# Substitutions in a helical minibinder against a clostridial ACT domain-containing protein

Target, an ACT domain-containing protein from Clostridia: MAIRQLSVFVENKKGSLHEITDVLAKAGLDLRSMCVADTQNFGIVRIITNDPDKAAKILTDEGHAANIREVAAFAVPDVPGGLAKALNLLETNGENIEYMYALVTSAEGKAYTVMRTDDTARTEALLAANGIEILVDANL

Starting design, a 77-residue minibinder: MSDEEIVKILRVIMKVFPKMIKKYPKEFPEYNNIAMDFIEDMLKLIKNKKSKEEMEKEVLKFLKEMYEVHLKYLASQ

Predicted structure:
């Protein structure tokens, strides 16, 4: 049920993102979303793709550190306060949110969010029990 | 510890990855996950402006975990 995110180590130097995206594009992979979390010198590129196992293998074969993480993915109304309600629910139930970002593709009137927590299954169950739509690969 | 020093450690790791894939295909997923966990944890520590001692502890934890996987590999031969 949980979406499988590709995570890739990068140095913050010229061409690093192009190198990664070029490798994946040559492999015919569809990049549905990308988020970079970095410091001055290094970071992690977080990618939602149609074939995370293929992507991870190709990147590691080329000498990149890359793995796959489970992440919660859900839809909220694309209106002021829509995401905030979901975040308040998670906070009041003691969820530890490690990071989150928006998916590039979404349905009209919806905002798609990816979120990493300590326990993806618990996060998804809590969201679903409160009427929040959980996304699976078919939704992306 | 500065993120420049962390990058130097990661560069060393990345140079050995192609060799690790060829030599340790069964164990490589564990090495890879430990390295990615270390990167995530160090990124968090730097962004939260944690102490040098906390960063050094995380580096020692990482090195210990890598060594433990290596010992598992040796024991499986």
């Amino acid at each position: 049920m949980a979406i499988r995110q590709l995570s890739v180590f990068v140095e913050n130097k010229k061409g690093s993102l192009h190198e990664i995206t070029d490798v994946l594009a040559k492999a015919g992979l569809d990049l549905r979303s990308m988020c970079v979390a970095d410091t001055q010198n290094f970071g992690i590129v977080r990618i939602i793709t149609n074939d995370p196992d293929k992507a991870a293998k190709i990147l590691t074969d080329e000498g990149h550190a890359a793995n796959i993480r489970e992440v919660a993915a859900f839809a909220v109304p694309d209106v002021p306060g829509g995401l905030a309600k979901a975040l308040n629910l998670l906070e009041t139930n003691g969820e530890n949110i490690e990071y989150m970002y928006a998916l590039v593709t979404s349905a009209e009137g919806k905002a798609y969010t990816v979120m990493r927590t300590d326990d993806t299954a618990r996060t998804e169950a809590l969201l679903a029990a409160n009427g929040i739509e959980i996304l699976v690969d078919a939704n992306l | 510890m500065s993120d420049e020093e962390i990058v130097k450690i990661l560069r060393v790791i990345m140079k050995v990855f192609p060799k690790m894939i060829k030599k340790y295909p069964k164990e490589f997923p564990e090495y890879n996950n430990i390295a990615m966990d270390f990167i995530e944890d160090m990124l968090k520590l730097i962004k939260n402006k944690k102490s040098k001692e906390e960063m050094e502890k995380e580096v020692l934890k990482f090195l210990k975990e890598m060594y433990e996987v290596h010992l598992k590999y040796l024991a499986s031969q």

The site was a set of target strands carrying hydrophobic Phe9, Phe42 and Ile44 and charged Glu11, Arg46 and Arg69. Loops at Thr39–Asn41 and Gly63–Ala65 bordered it, and helices 1 and 2 of the binder lay against it.

Structures and binding changes were computed rather than measured, and reflect how a predictive model rated each variant's interface. Every substitution was in the binder. Each variant was built on, and compared with, the best design so far, called the reference.

## Polar contacts at Arg69 and Asn41

D37E was predicted to leave binding about the same. Binder Asp37 had formed a salt bridge with target Arg69, whereas the longer glutamate only grazed it. The bridge therefore appeared to contribute little, and the starting design remained the reference.

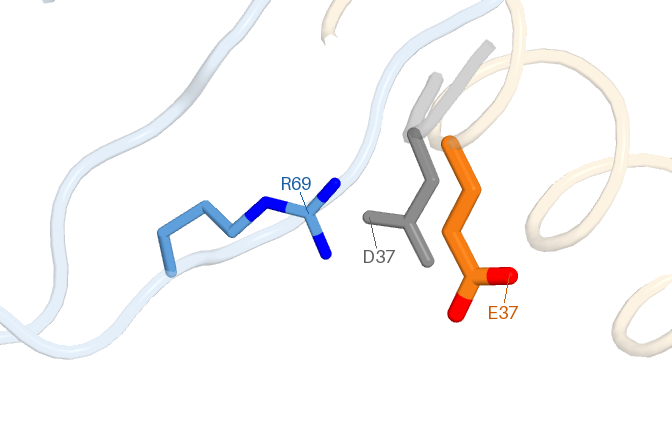
D37E beside target Arg69, with the old side chain gray, the new one orange and target residues blue. In every panel, a dashed line is a polar contact in that particular model; the discussion ignores those that don't recur across predictions.

D3E/L43H also had no clear predicted effect and was not kept. In helix 1, Glu3 preserved the aspartate's hydrogen bonds to the target's Thr39–Asn41 loop but lost its contact with Phe42. In helix 2, His43 covered the same target residues as the leucine (Ala37, Asp38, Thr39 and Phe42) and added Ile44.

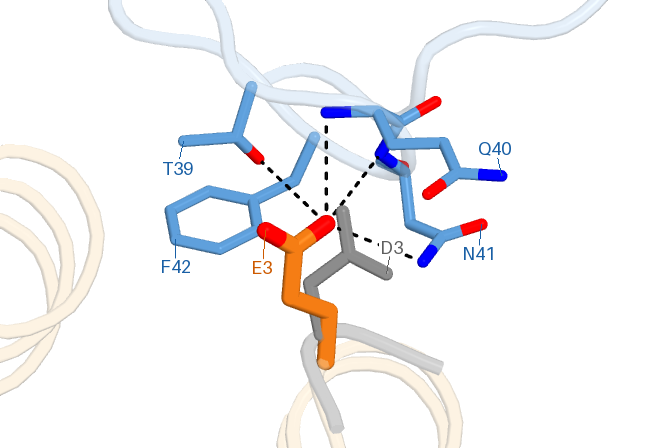
D3E with target Thr39, Gln40, Asn41 and Phe42.

With D3S, predicted binding was essentially unchanged. The small serine kept a hydrogen bond to target Asn41 but gave up those to Thr39 and the loop backbone, suggesting that the full network was dispensable. Asp3 stayed.

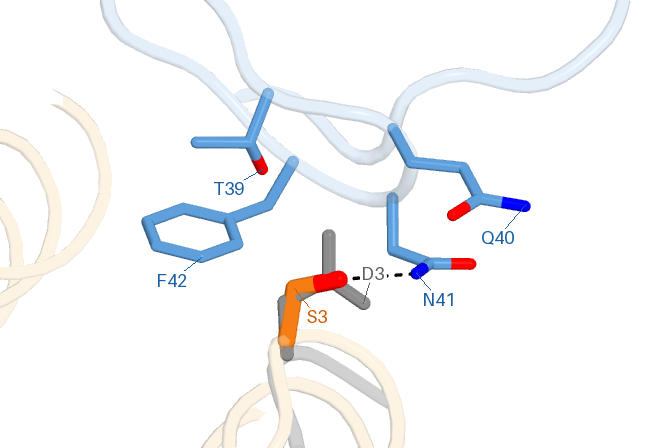
D3S against target residues Thr39 to Phe42.

E4R was neutral in the prediction and was set aside. Both side chains at this helix 1 position only brushed target Asn41, which probably explained why reversing the charge mattered so little.

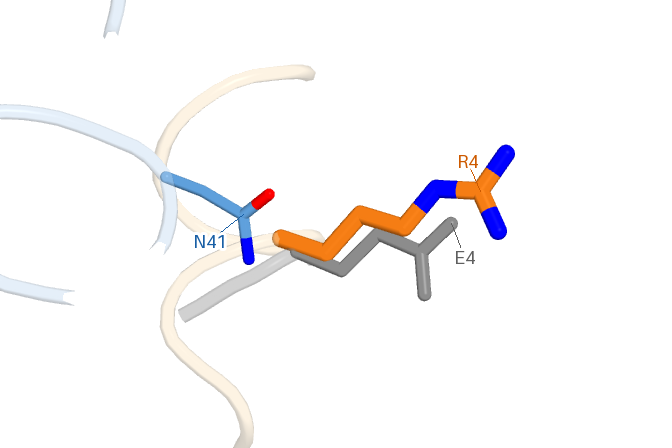
E4R near target Asn41.

## The Ala65 loop and the Phe42 patch

F17I/N33G was predicted to weaken binding and was rejected. Binder Phe17 had rested on target Ala65 and binder Asn33 had hydrogen-bonded to target Asn67, but neither replacement made a lasting contact. Glycine also tends to destabilize a helix. Either substitution could have caused the loss.

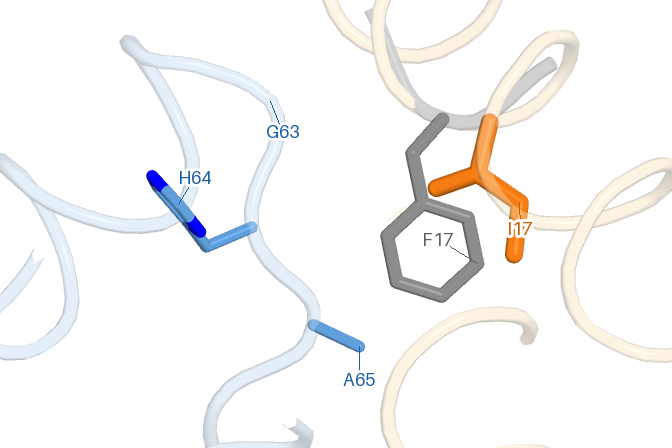
F17I with target Gly63, His64 and Ala65.

For I39V/L43D, the prediction showed little change, and the reference stood. Val39, in helix 2, retained the isoleucine's packing on target Phe9, Phe42 and Ile44. Asp43 lost the leucine's contacts with target Ala37 to Thr39, keeping Phe42 and adding Ile44. New contacts elsewhere, including binder Phe17 on target Gly63 and His64, may have offset any cost.

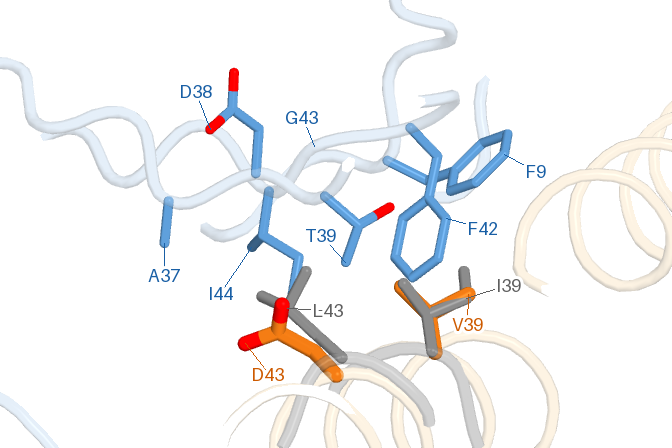
L43D and I39V among target residues including Phe9, Phe42 and Ile44.

V7A/N32L was predicted to strengthen binding and became the reference. Ala7, in helix 1, still touched target Asn41 and Phe42 but no longer reached Glu11. In helix 2, Leu32 exchanged a hydrogen bond to the backbone of target Ala66 for packing on Ala65, and binder Pro18 gained contacts with target His64 and Ala65. Better nonpolar coverage of this loop was a plausible cause, although the two substitutions were never tested separately.

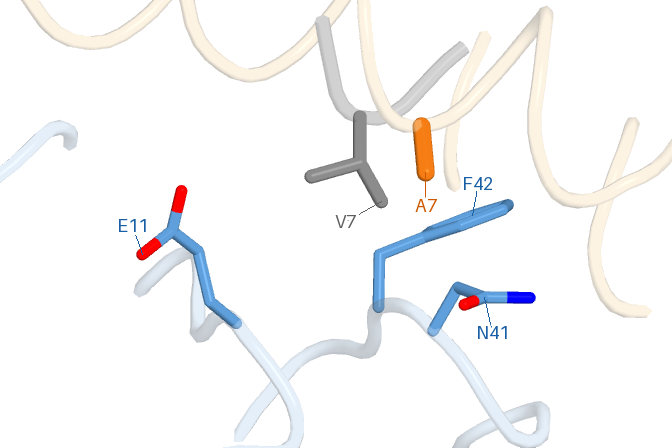
V7A with target Glu11, Asn41 and Phe42.

## Glu11, Arg46 and neighboring surfaces

R11Y was predicted to bind more weakly and was discarded. Binder Arg11, in helix 1, had both packed against target Glu11 and formed a salt bridge with it, while tyrosine kept only the packing. Binder Pro18 also came away from the target's Gly63–Ala65 loop, so the bulky ring may have disturbed the seating of the helix.

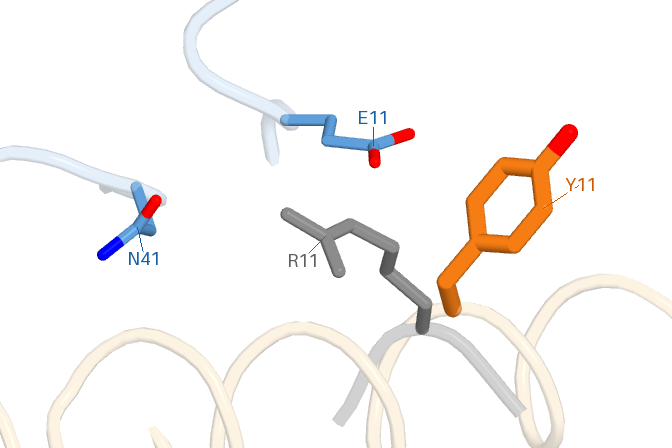
R11Y beside target Glu11 and Asn41.

E40D/K44I produced no clear predicted gain or loss and was not adopted. Asp40, in helix 2, kept the glutamate's contact with target Ile44 and its salt bridge to Arg46, and added bridges to Arg69 and Arg116. Ile44 of the binder reached target Glu98, Tyr99 and Arg116, whereas the lysine had hardly touched the target. These additions may have been balanced by losses, including binder Leu10 on target Phe9 and binder Ile46 on target Phe42.

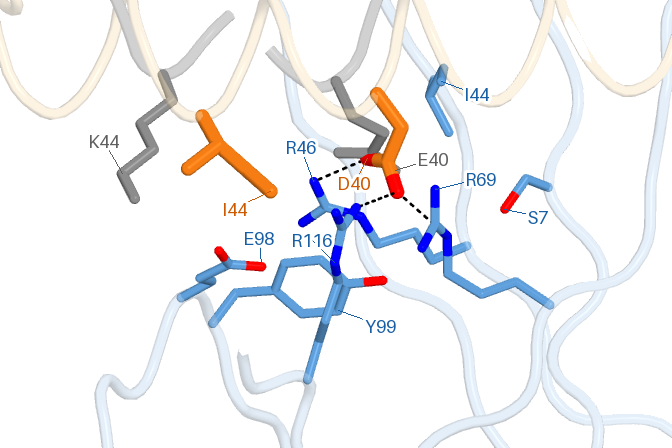
E40D and K44I with target residues including Arg46, Arg69, Glu98, Tyr99 and Arg116.

The predicted effect of R11Y/M36H was strongly negative, and the variant was dropped. The model could not place this binder reliably, so no new contacts could be read. In the reference, Met36 of helix 2 lay on target Ser7, Val8, Ile44 and Asn67. Because R11Y alone had cost less, the rigid, more polar histidine probably added to the loss by fitting poorly where flexible methionine had been.

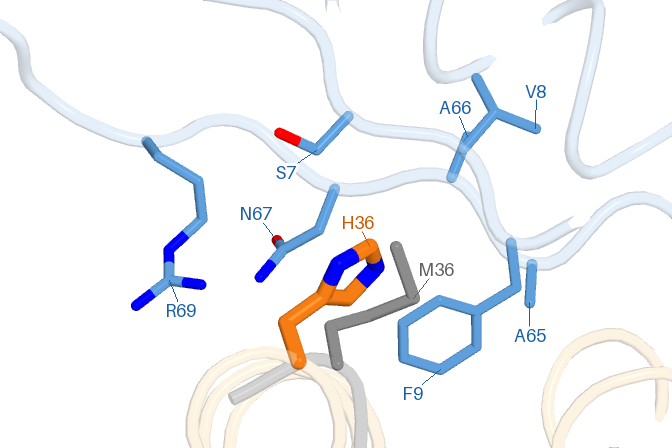
M36H with target Ser7 to Phe9, Ala65 to Asn67, and Arg69.

D3G/I21D gave a predicted loss and was not kept. Gly3 lacked the hydrogen bonds that the aspartate had made to target Thr39 and Asn41. Further along helix 1, where Ile21 had just reached target Thr60, Asp21 brought a negative charge close to target Asp61. Repulsion, a looser helix end or both could have been responsible.

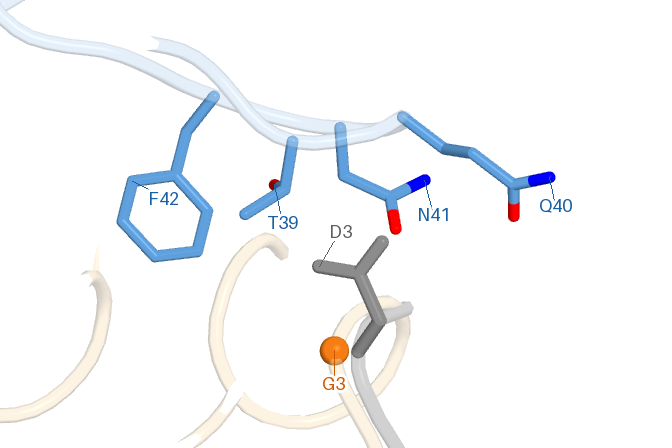
D3G beside target Thr39, Gln40, Asn41 and Phe42.

M14D/K44T was predicted to weaken binding, leaving the reference in place. Like methionine, Asp14 in helix 1 contacted target Phe9 and Ala65, and it added a hydrogen bond to the Ala65 backbone. That bond may not have repaid the cost of placing a charge against nonpolar side chains. Binder position 44 had little contact as either lysine or threonine, making M14D the likelier cause, though it was not isolated.

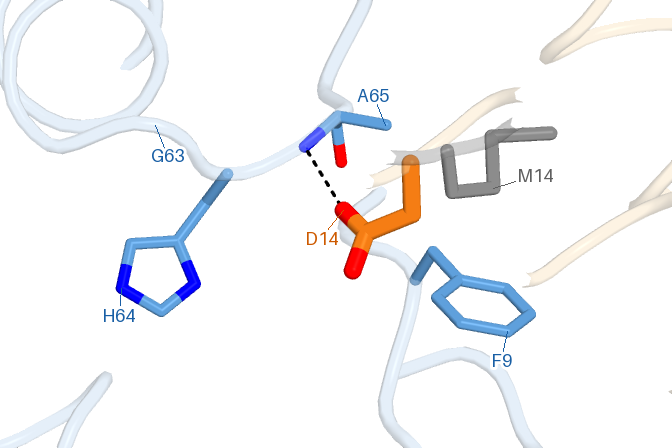
M14D with target Phe9, Gly63, His64 and Ala65.

For I21L/E40M, the predicted effect was negative, and neither substitution was retained. Binder Leu21 remained at the fringe, near target Thr60 and Asp61. Binder Met40 touched target Ile44 and Arg69 but could not replace the glutamate's salt bridge to Arg46. Since the earlier variant with aspartate here had been tolerated, the missing negative charge was a reasonable suspect.

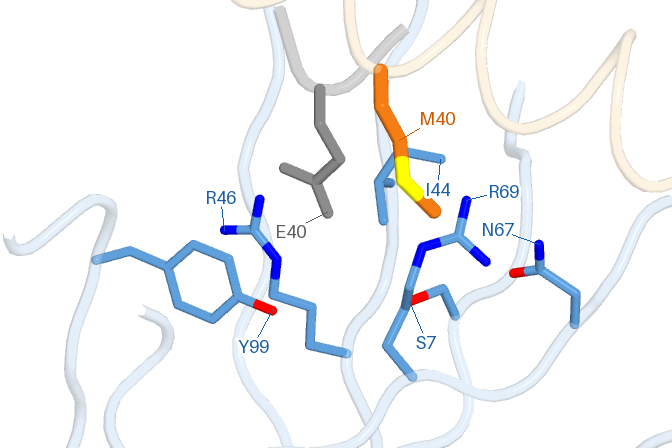
E40M with target residues including Ile44, Arg46 and Arg69.

## Packing around Phe9

R11I was predicted to bind more tightly and became the reference. Isoleucine gave up the salt bridge to target Glu11 but packed against Phe9, Glu11, Asn41 and Phe42. Binder Lys15, one helical turn away, took over the pairing with Glu11, despite also approaching target Lys13. Tyrosine had gained neither the aromatic contacts nor a replacement bridge, which suggested that a compact hydrophobic side chain suited this position better than a large ring.

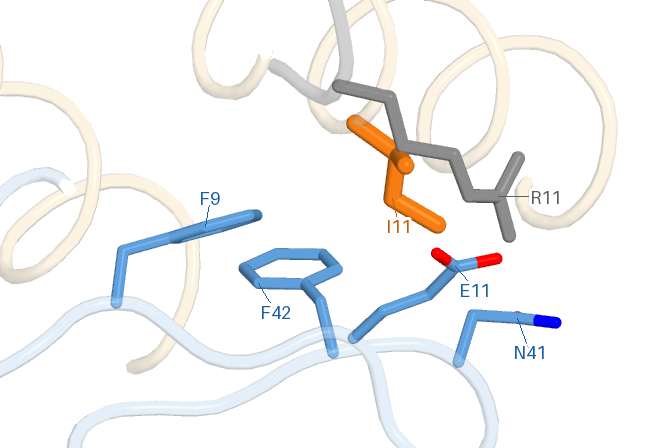
R11I with target Phe9, Glu11, Asn41 and Phe42.

P29E/I39A gave a predicted gain, and both substitutions were carried forward. Binder position 29 had no stable target contact before or after, while Ala39 kept target Phe9 but lost Phe42 and Ile44. Binder Leu10 regained its packing on target Phe9, and binder Lys47 gained a hydrogen bond to the backbone of target Asp38. The smaller alanine may have let the helices settle, or removing proline may have helped helix 2, but the two effects could not be separated.

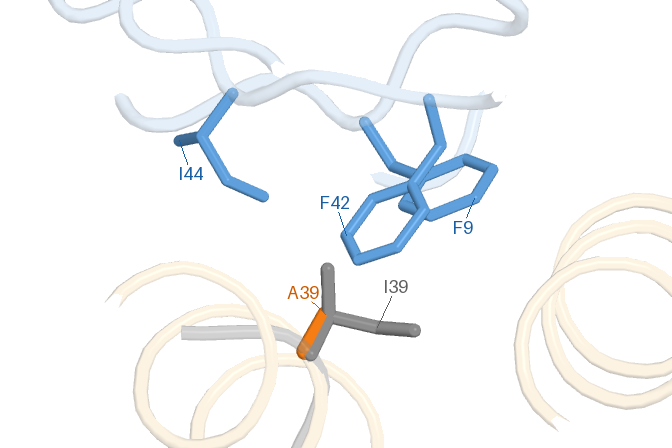
I39A with target Phe9, Phe42 and Ile44.

## The rim and helix 2

I21V/K72M made no appreciable difference to predicted binding and was not kept. Binder Val21 touched target Thr60, which the isoleucine no longer did in this reference. Position 72, in helix 3, stayed clear of the target. The added rim contact appeared to be worth little.

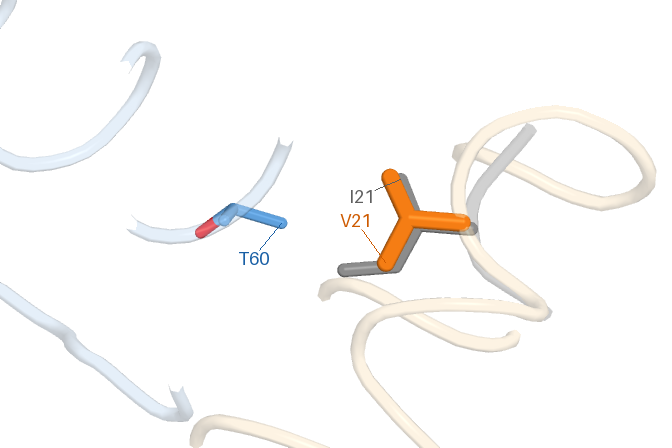
I21V beside target Thr60.

P18M/I34V was predicted to bind more weakly and was rejected. Met18, in helix 1, kept the proline's contacts with target Gly63, His64 and Ala65 and added Thr60, but binder Met14 lost its contact with Ala65. Binder position 34 did not engage the target in either form. The larger side chain at 18 may have displaced Met14, although an effect of Val34 within the binder could not be excluded.

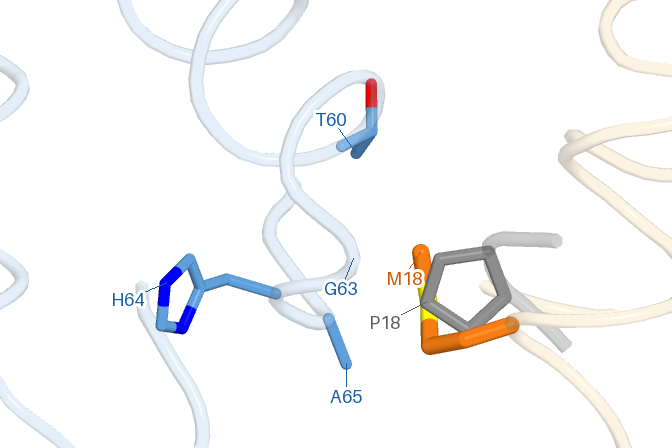
P18M with target Thr60, Gly63, His64 and Ala65.

With N33D/I46V, predicted binding stayed about level, and the reference was retained. Binder Asp33 kept the hydrogen bond to target Asn67 and added a salt bridge and a backbone hydrogen bond with Arg69. Binder Val46 still met target Thr39 but fell short of Phe42. The changes may have canceled, or both may have been minor.

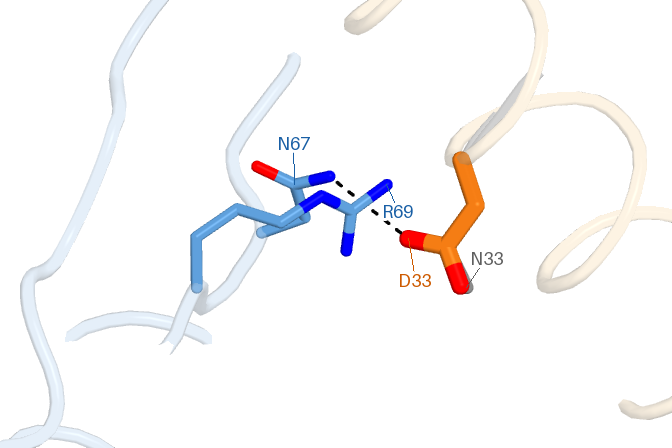
N33D with target Asn67 and Arg69.

L43D on its own had a negative predicted effect and was not adopted. Binder Leu43 had covered target Ala37, Phe42 and Ile44, whereas aspartate touched only Thr39 and Phe42. Lost hydrophobic packing was the likely cost. The same substitution had been tolerated alongside I39V in the starting design, so its effect seemed to depend on the surrounding residues, perhaps because Ala39 now left Leu43 to do more of the packing on this patch.

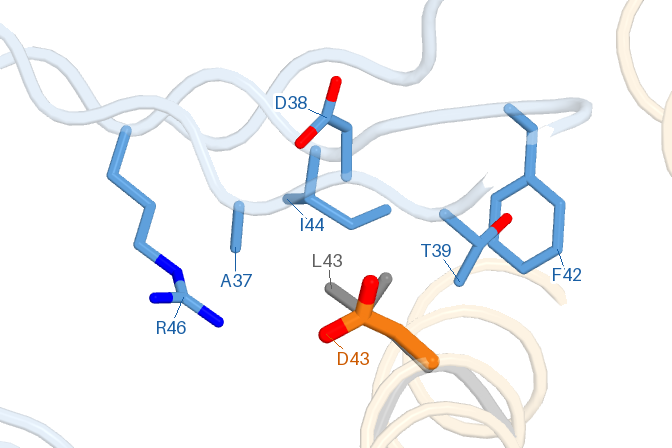
L43D with target Ala37, Asp38, Thr39, Phe42, Ile44 and Arg46.

## The interface as a whole

The best design carried V7A/R11I/P29E/N32L/I39A. It was predicted to bind much more tightly than the starting design, and its interface was modeled with confidence.

Final sequence: MSDEEIAKILIVIMKVFPKMIKKYPKEFEEYLNIAMDFAEDMLKLIKNKKSKEEMEKEVLKFLKEMYEVHLKYLASQ

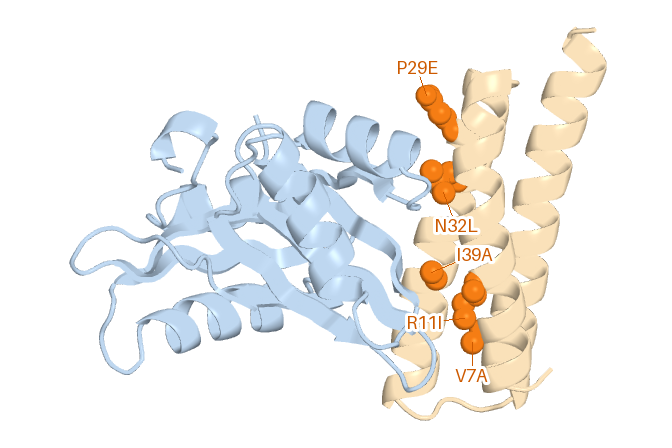
The final complex, with the target pale blue, the binder pale orange and side chains that differ from the start as orange spheres.

The predictions favored nonpolar coverage of the target's Phe9, Phe42, Ile44 and Ala65. Binder Leu10, Ile11, Met14, Met36, Leu43 and Ile46 supplied most of it, with Pro18 and Leu32 on the Ala65 loop. Small alanines fitted at binder positions 7 and 39, although each arrived with a second substitution. The clearest single preference was at binder position 11, where isoleucine outperformed arginine and tyrosine did worse than either.

Around this core, the favored design paired binder Lys15 with target Glu11, kept an acid at binder position 40 for target Arg46, and held a hydrogen-bonding side chain at binder position 33 for target Asn67. Binder positions 3, 4 and 37 tolerated other polar residues, and variants with extra salt bridges to target Arg69 brought no predicted gain.

The predictions argued against tyrosine at binder position 11 and, in the final setting, aspartate at 43. On the weaker evidence of paired substitutions, they also disfavored histidine at 36, aspartate at 14 or 21, methionine at 18 or 40, isoleucine at 17, and glycine at 3 or 33.